Designing a minibinder against a phage related protein from Pseudomonadota

How does a small protein grip a surface that is both greasy and charged? The site on this target, a phage related protein from Pseudomonadota, mixes tyrosine, leucine and isoleucine with lysine, arginine and aspartate. Burying nonpolar surface usually favors binding, but burying a charge without a partner is costly. All structures and binding outcomes here are computed predictions, not measurements.

Target sequence: MTGGKYDDYLEQRGRLIILQQLACEFNGHMHEERIQGILDRYLISRSIEWVRTQLRKLSELGAVKLQQDGGKLIAGLTRVGRDHIERRSPLDGVAWPDDEA

Starting binder sequence: GPPLKPFQLIAIDEDGEEEVLAEVLIPEDENLSLEQLRFFHQHAKDFAKIEKEPLTLRLVDLKTGYSAEVKSNGPTLVIFDKNGNKIAELKLNQ

This is the structural model for those sequences.
């Protein structure tokens, strides 16, 4: 029971972390393997296939734009994604930023 | 990439009932940073809201048996040896 809710939590939190980390990149882009490594640092240890699933979901929401480089995904932050992390517009299935700036 | 060692993440409710939530993979040559430990505490707080009850998260190093625990409703991380003896504690921000 608890494991399914925790998996959903990890997906929603992982999606937020991806957007936040993309916003920290100078050009707003990041390869999937670096994204996986960042998520590992946040104790979200999942396969590259799981990471790709999150990236595709974020793309469906309009929060990232995806490119391929040698069969690997590169994610770029969009204005929609930035609006979410700056608390201007919620995205379904993405955790809300906790900060009260 | 660097070799990864597995940790087991366990949720413990107020009645002491335990459930394994996930396996966490951490690079073998890295210690968890203070930032990662604060995020571990954030997991406990977030998941307690989802479960609508206070809980403890325990992260167990499967190789050594050492573990770290955080409570969703308290500021302290406690480290235990393989025998369950408290060997350290850290005060984290809530």
């Amino acid at each position: 029971m608890t494991g399914g809710k925790y998996d959903d939590y990890l997906e929603q939190r992982g999606r937020l972390i991806i957007l936040q980390q993309l916003a920290c990149e100078f050009n707003g882009h990041m390869h999937e393997e670096r994204i996986q490594g960042i998520l590992d640092r946040y104790l979200i240890s999942r396969s590259i296939e799981w990471v790709r699933t999150q990236l595709r979901k974020l793309s469906e929401l309009g929060a990232v734009k995806l490119q391929q480089d040698g069969g690997k995904l590169i994610a770029g932050l969009t204005r929609v994604g930035r609006d979410h992390i700056e608390r201007r517009s919620p995205l379904d299935g993405v955790a809300w930023p906790d900060d009260e700036a | 990439g660097p070799p990864l060692k597995p940790f087991q993440l366990i949720a413990i409710d107020e009645d002491g009932e335990e459930e394994v939530l996930a396996e966490v993979l951490i690079p073998e040559d890295e210690n968890l940073s203070l930032e990662q430990l604060r995020f571990f505490h954030q997991h406990a707080k977030d998941f307690a809201k989802i479960e609508k009850e206070p809980l403890t998260l325990r992260l167990v190093d499967l190789k050594t048996g050492y573990s770290a625990e955080v409570k969703s409703n308290g500021p302290t991380l406690v480290i235990f040896d393989k025998n369950g003896n408290k060997i350290a504690e850290l005060k984290l921000n809530q």

The starting binder meets the target mainly through its first helix and second strand. Helix residues F39, H43, D46, F47 and I50 lie against a patch that includes target Y6, Y9, R13 and Y42, while the strand reaches target T2, Y6, L43 and S45. Each trial edits the best design so far and is compared with it, and only improvements are carried forward.

Is E35F predicted to help or hurt? Neither, so the starting design stays. The glutamate, on the binder's first helix, only grazes target R41 and Y42. Phenylalanine rests against Y42, but that added contact brings no evident benefit.

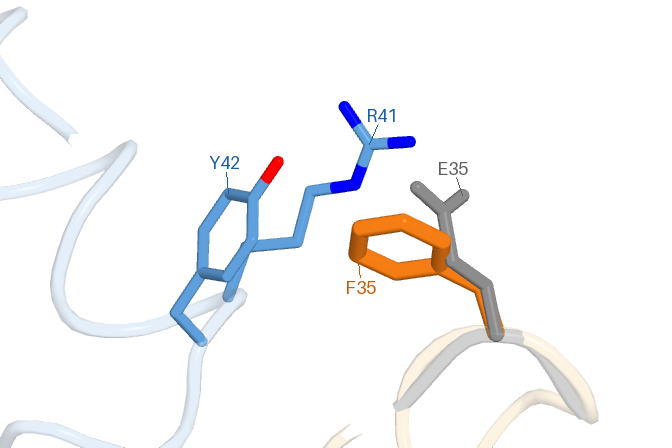
E35F beside target R41 and Y42, with the old side chain gray, the new one orange and target residues blue. Here and below, any dashes link polar atoms that lie close in one sampled model; some don't hold up in repeat predictions, and the text doesn't count them.

What is the expected affinity change for L25H/Q36D/F40W? A large decrease. Before the edits, binder L25 makes a backbone hydrogen bond to target S45, binder Q36 bonds to the backbone of target R41, and binder F40 brushes target L43. Afterward, the binder cannot be placed reliably, and no single edit can be blamed.

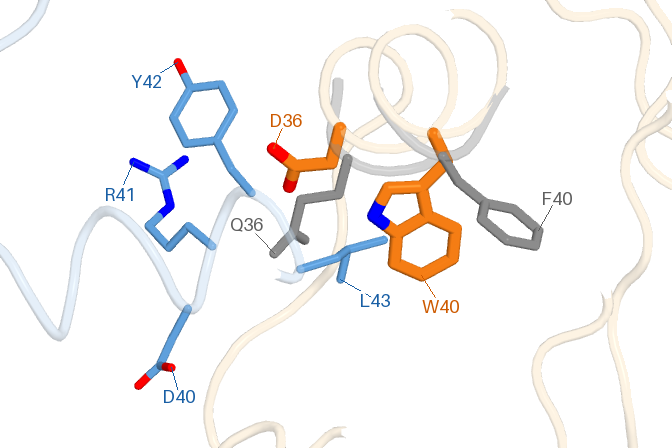
Q36D and F40W laid onto the earlier pose, with target D40, R41, Y42 and L43.

Does H43F impair predicted binding? No, it improves binding and is kept. The histidine on the first helix hydrogen bonds to target Y6 and touches Y9, whereas phenylalanine nestles among target Y9, L10, L43 and I44. Broader nonpolar burial probably outweighs the lost bond. The binder also shifts: its E30 pairs with target R41 and its E35 bonds to target Y42, while its L9 leaves target Y6.

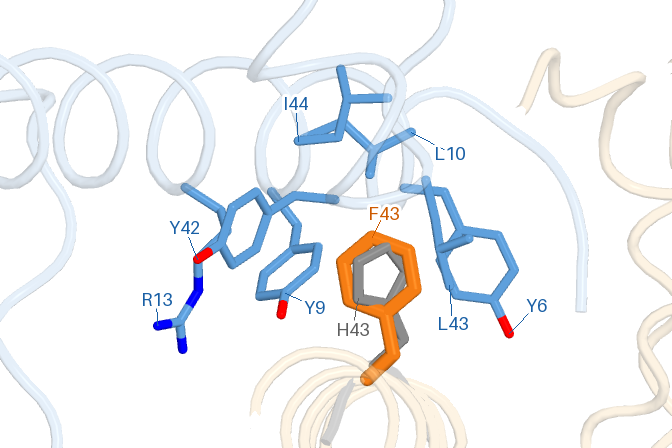
H43F among target Y6, Y9, L10, L43 and I44.

In the model, does F39R tighten or loosen the complex? It loosens it greatly, leaving no dependable binding pose. Binder F39 lies against target R13, I17 and Y42. Arginine probably suffers by bringing a positive charge into a partly nonpolar site, next to another arginine.

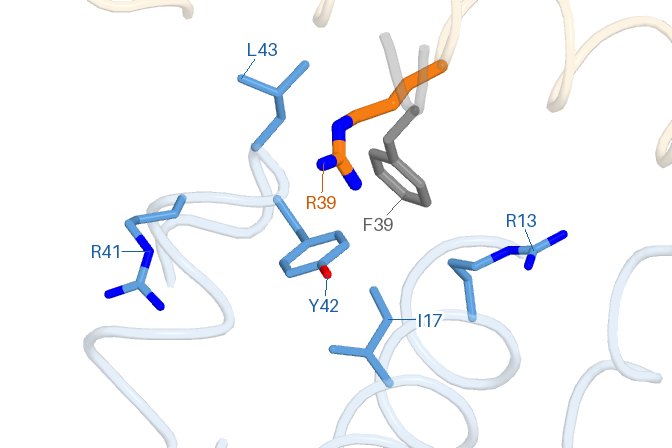
F39R near target R13, I17 and Y42.

Does E51Y help or hurt predicted binding? It hurts. In the best design so far, binder E51 on the first helix touches and hydrogen bonds to target Y6. Tyrosine instead contacts target M1 and K5 and bonds to the backbone of T2, while binder I50 loses its contact with target Y6. Contacts at the target's chain end may be a poor exchange.

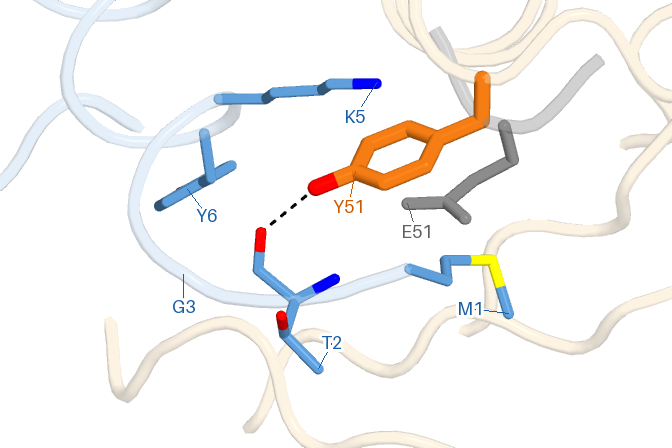
E51Y near target M1, T2, K5 and Y6.

What affinity change is expected from L4K/F39L/F40L? An increase, and all three edits are carried forward. On the binder's first strand, K4 turns a glancing contact with target D40 into a salt bridge. On its helix, L39 keeps target Y42 and trades R13 and I17 for L43, which binder L40 also touches, as F40 did. The charge pair and the leucine fit are both plausible contributors, but this trial cannot separate them.

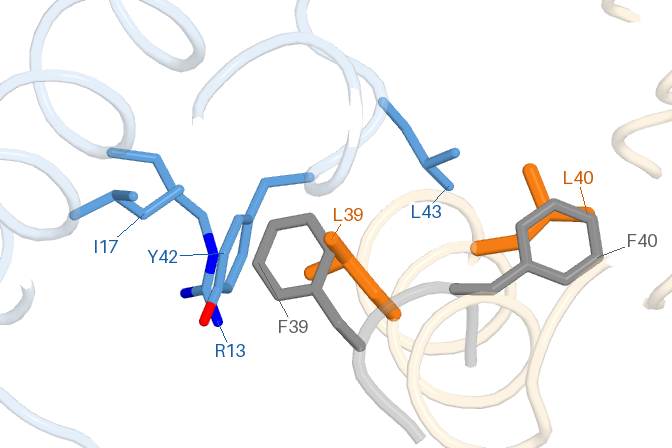
F39L and F40L with target R13, I17, Y42 and L43.

Does L57F impair modelled binding? No, it improves it, and the edit joins the best design so far. Leucine on the binder's third strand has no lasting contact with the target, while phenylalanine reaches target Y6. The larger ring probably helps enclose that tyrosine.

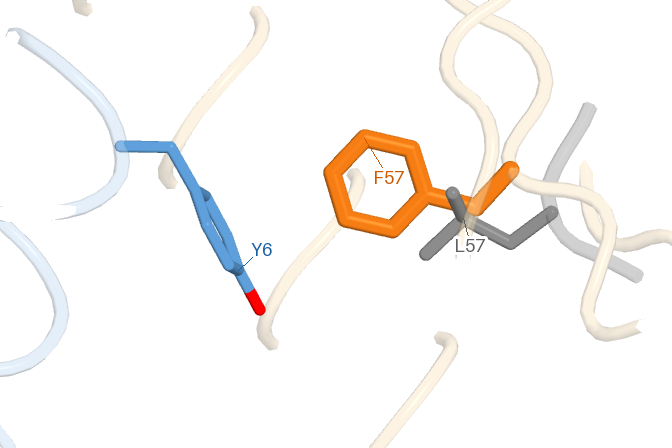
L57F beside target Y6.

Does E17D tighten or loosen the modelled complex? Neither, and it is not kept. This second-strand position makes no steady contact with either side chain, and the edit preserves its negative charge.

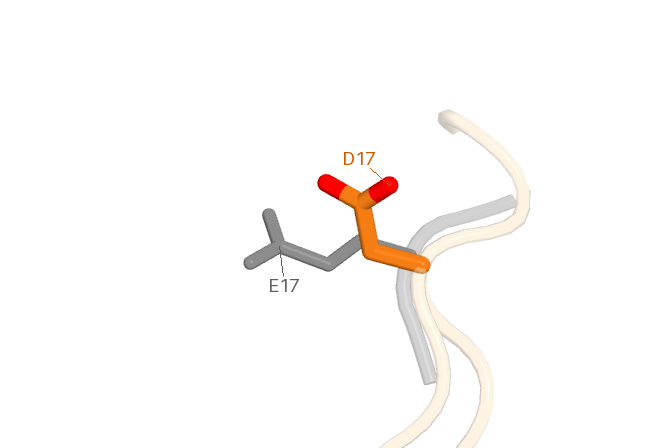
E17D, with no target residue close enough to draw.

Is A22L/D46R/E51N predicted to help or hurt? It hurts badly. Binder L22 adds target L10 to alanine's contact with Y6, but binder N51 gives up the salt bridge that E51 now makes with target K5. D46R removes a hydrogen bond to target Y9 and replaces attraction to target R13 with repulsion, although it pairs with target D98. The lost polar contacts may dominate, but the edits are not tested separately.

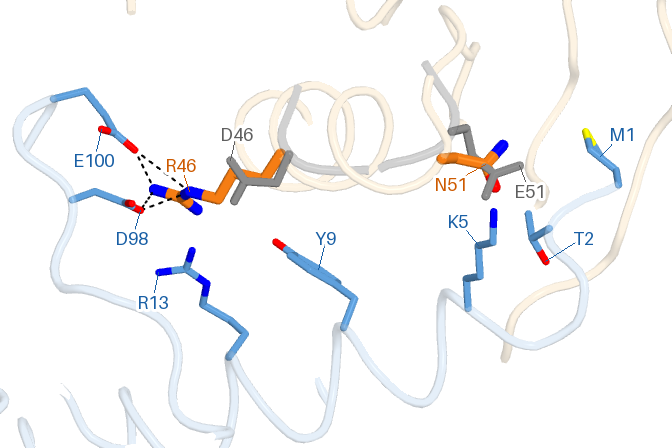
D46R and E51N with target K5, Y9, R13 and D98.

What is the expected affinity change for F43H? A decrease. Binder F43 now contacts target Y9, R13 and I44, and restoring histidine keeps only Y9. Binder L40 also loses target L43. The larger, less polar ring again seems to fill this site better.

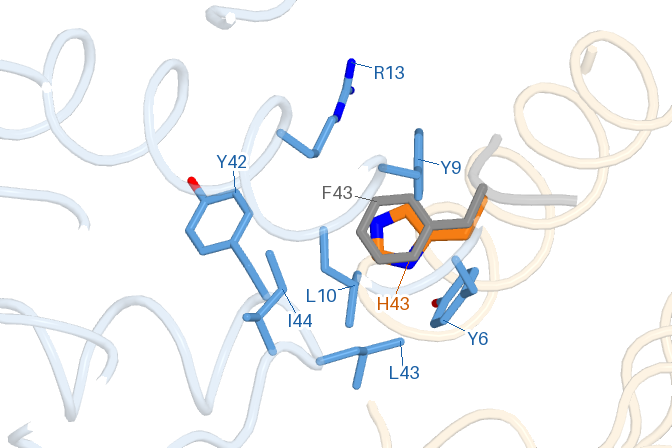
F43H among target Y9, R13, L43 and I44.

Does D13N impair predicted binding? No, binding is left about the same, and the edit is set aside. Neither aspartate nor asparagine at this first-strand position holds a contact with the target, so the charge appears to matter little.

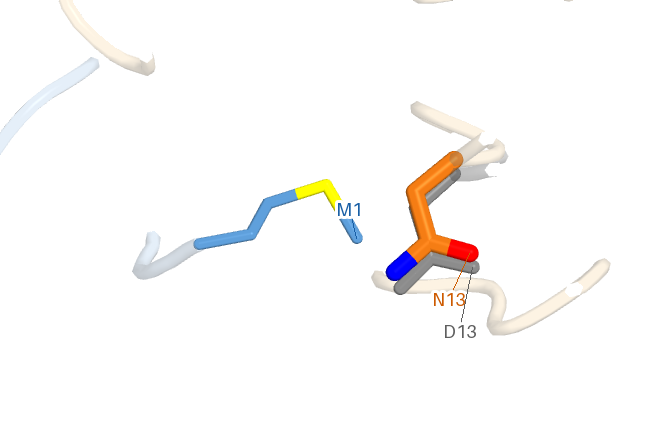
D13N with target M1.

In the model, does F43D tighten or loosen the complex? It loosens it. Aspartate hydrogen bonds to target Y6 and Y9 and forms a salt bridge with R13, but abandons I44. Binder L40 loses target L43, and binder D46 loses its bond to target Y9. The new polar contacts probably cannot repay the lost nonpolar packing and the cost of stripping water from a charge.

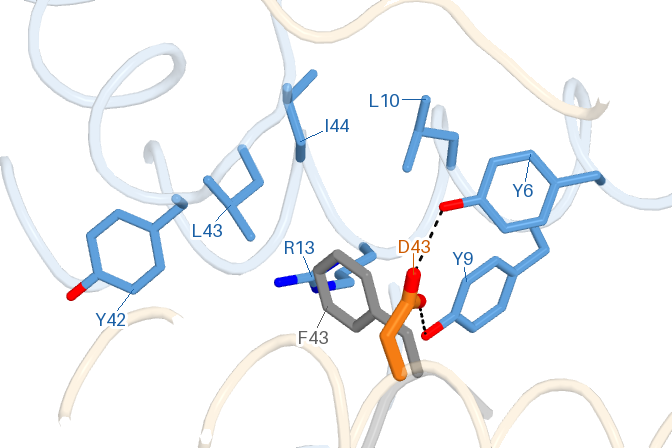
F43D among target Y6, Y9, R13 and I44.

Does L25E/F43H/K45Y help or hurt computed binding? It hurts. Binder E25 retains leucine's packing and backbone bond with target S45, and binder position 45 stays out of steady contact. Histidine again loses target R13 and I44. Since F43H alone gives a similar setback, it is the likeliest cause.

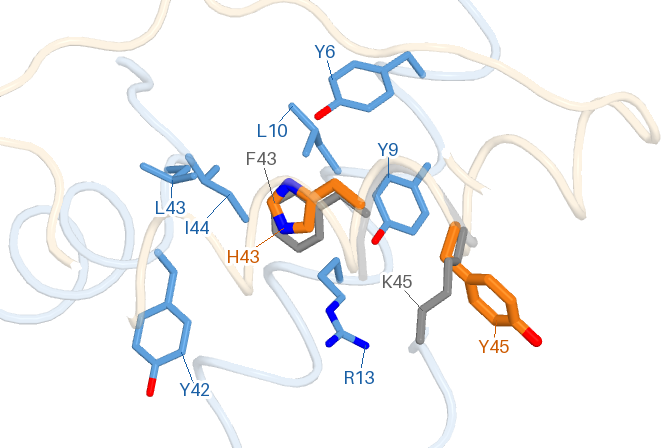
F43H and K45Y with target Y9, R13, L43 and I44.

What affinity change is expected from L9F? A large decrease. Both side chains reach target Y6 from the binder's first strand, while binder L40 loses target L43. The contacts hardly explain so large an effect, though a bulkier ring may crowd its neighbors.

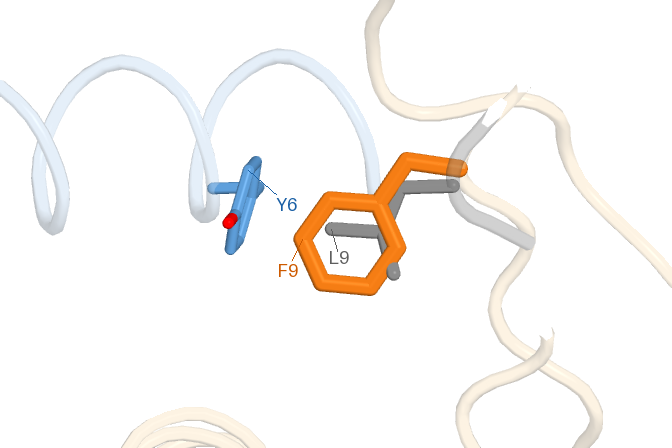
L9F beside target Y6.

Does L9F/A11W/Q36V impair predicted binding? Yes, severely, and no trustworthy pose emerges. Valine cannot make the side-chain hydrogen bond that binder Q36 offers the backbone of target R41, and A11W adds bulk at a first-strand position with no steady target contact. L9F is already very damaging alone, so the cost of the other edits is unknown.

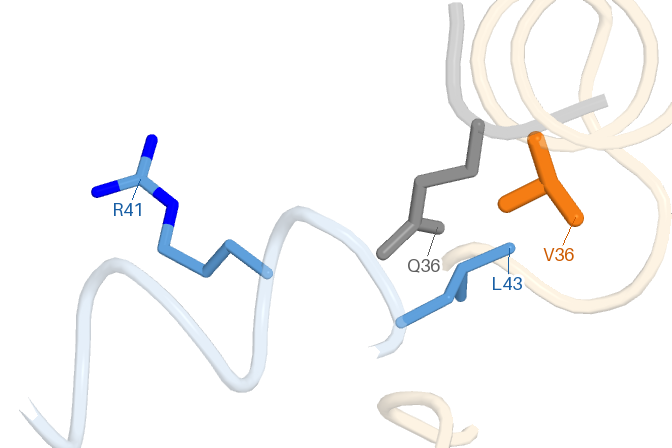
Q36V near target R41 and L43.

Does D46L tighten or loosen the modelled complex? It loosens it greatly. Leucine still rests on target Y9, but it can neither hydrogen bond to that tyrosine nor form aspartate's salt bridge with target R13. This single edit suggests that the helix needs a carboxylate here, only a turn away from its nonpolar F43.

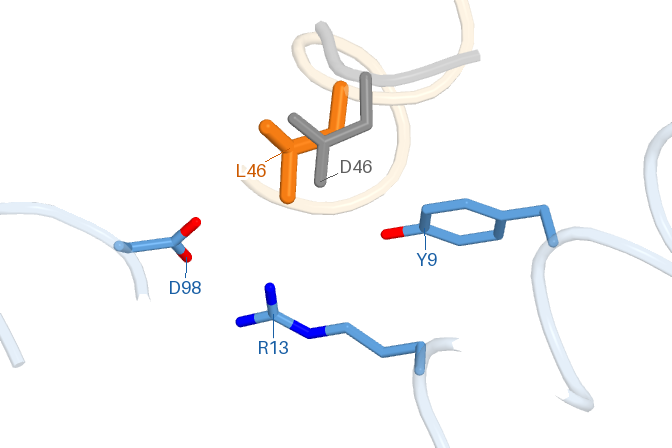
D46L with target Y9, R13 and D98.

Is L9M/I50T/F57R predicted to help or hurt? It hurts badly, and the binder's placement becomes uncertain. Beforehand, binder L9 and F57 touch target Y6, and binder I50 touches target Y9. Polar threonine and charged arginine probably cover these rings poorly, though the individual effects cannot be told apart.

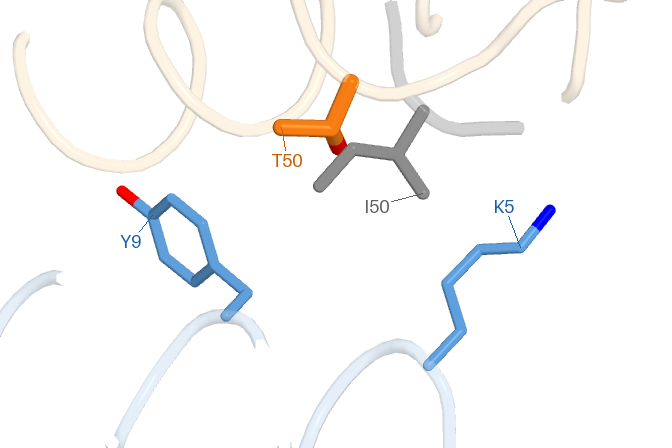
I50T near target K5 and Y9.

What is the expected affinity change for A22E? A decrease. Like alanine, glutamate on the second strand touches target Y6. It gains a salt bridge with target R46 but also approaches target D7. That repulsion, or partial burial of the charge, may outweigh the new pairing.

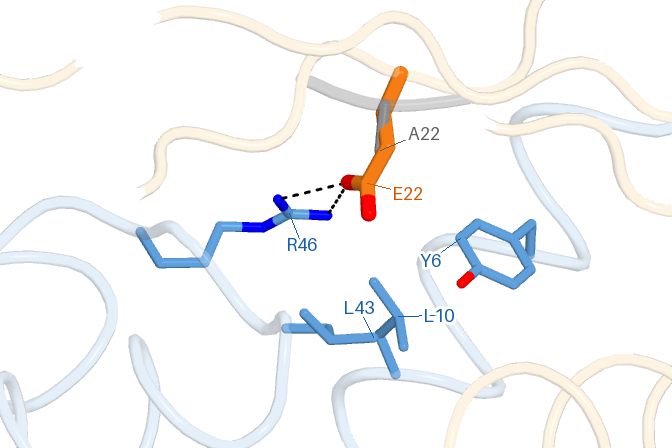
A22E with target Y6, L10, L43 and R46.

Does E18Q/L21F/Q94I impair modelled binding? Yes, severely. Binder positions 18, on the second strand, and 94, at the chain end, make no steady target contact before or after. Binder F21 adds target L10 to leucine's contact with Y6, but binder L9, L40 and F43 lose target Y6, L43 and I44, respectively. Crowding by the new ring is plausible, although L21F is not tested alone.

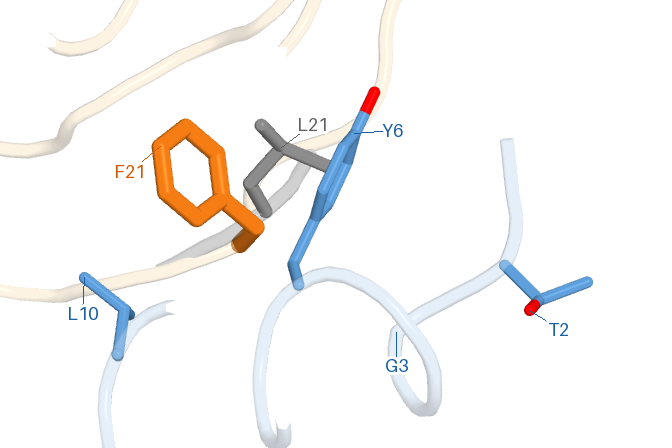
L21F near target T2, G3, Y6 and L10.

The overall best design carries L4K/F39L/F40L/H43F/L57F. It is predicted to bind far better than the start, and its interface is modelled with confidence.

Final binder sequence: GPPKKPFQLIAIDEDGEEEVLAEVLIPEDENLSLEQLRLLHQFAKDFAKIEKEPLTFRLVDLKTGYSAEVKSNGPTLVIFDKNGNKIAELKLNQ

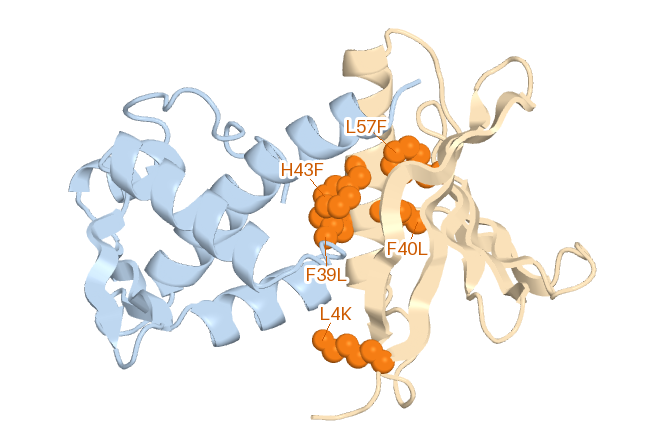
The final complex, with the target pale blue, the binder pale orange and side chains that differ from the start as orange spheres.

The predictions favor a fitted nonpolar surface against this target. On the binder's helix, that means phenylalanine at 43 against target Y9, R13 and I44, with leucines at 39 and 40 over target Y42 and L43, and I50 on target Y9. Around target Y6, they favor an aromatic ring at binder position 57, alongside F47 and the smaller L9, L21 and A22.

They also favor polar groups with matched partners, most clearly binder D46 with target Y9 and R13. The final model also pairs binder K4 with target D40 and binder E51 with target K5, and keeps hydrogen bonds from binder Q36 and L25 to target R41 and S45, though their separate contributions are less certain. The changes to avoid on the binder, as predicted, are a polar residue at 43, arginine at 39, glutamate at 22, tyrosine at 51, loss of the acid at 46, and extra bulk at 9 and possibly 21.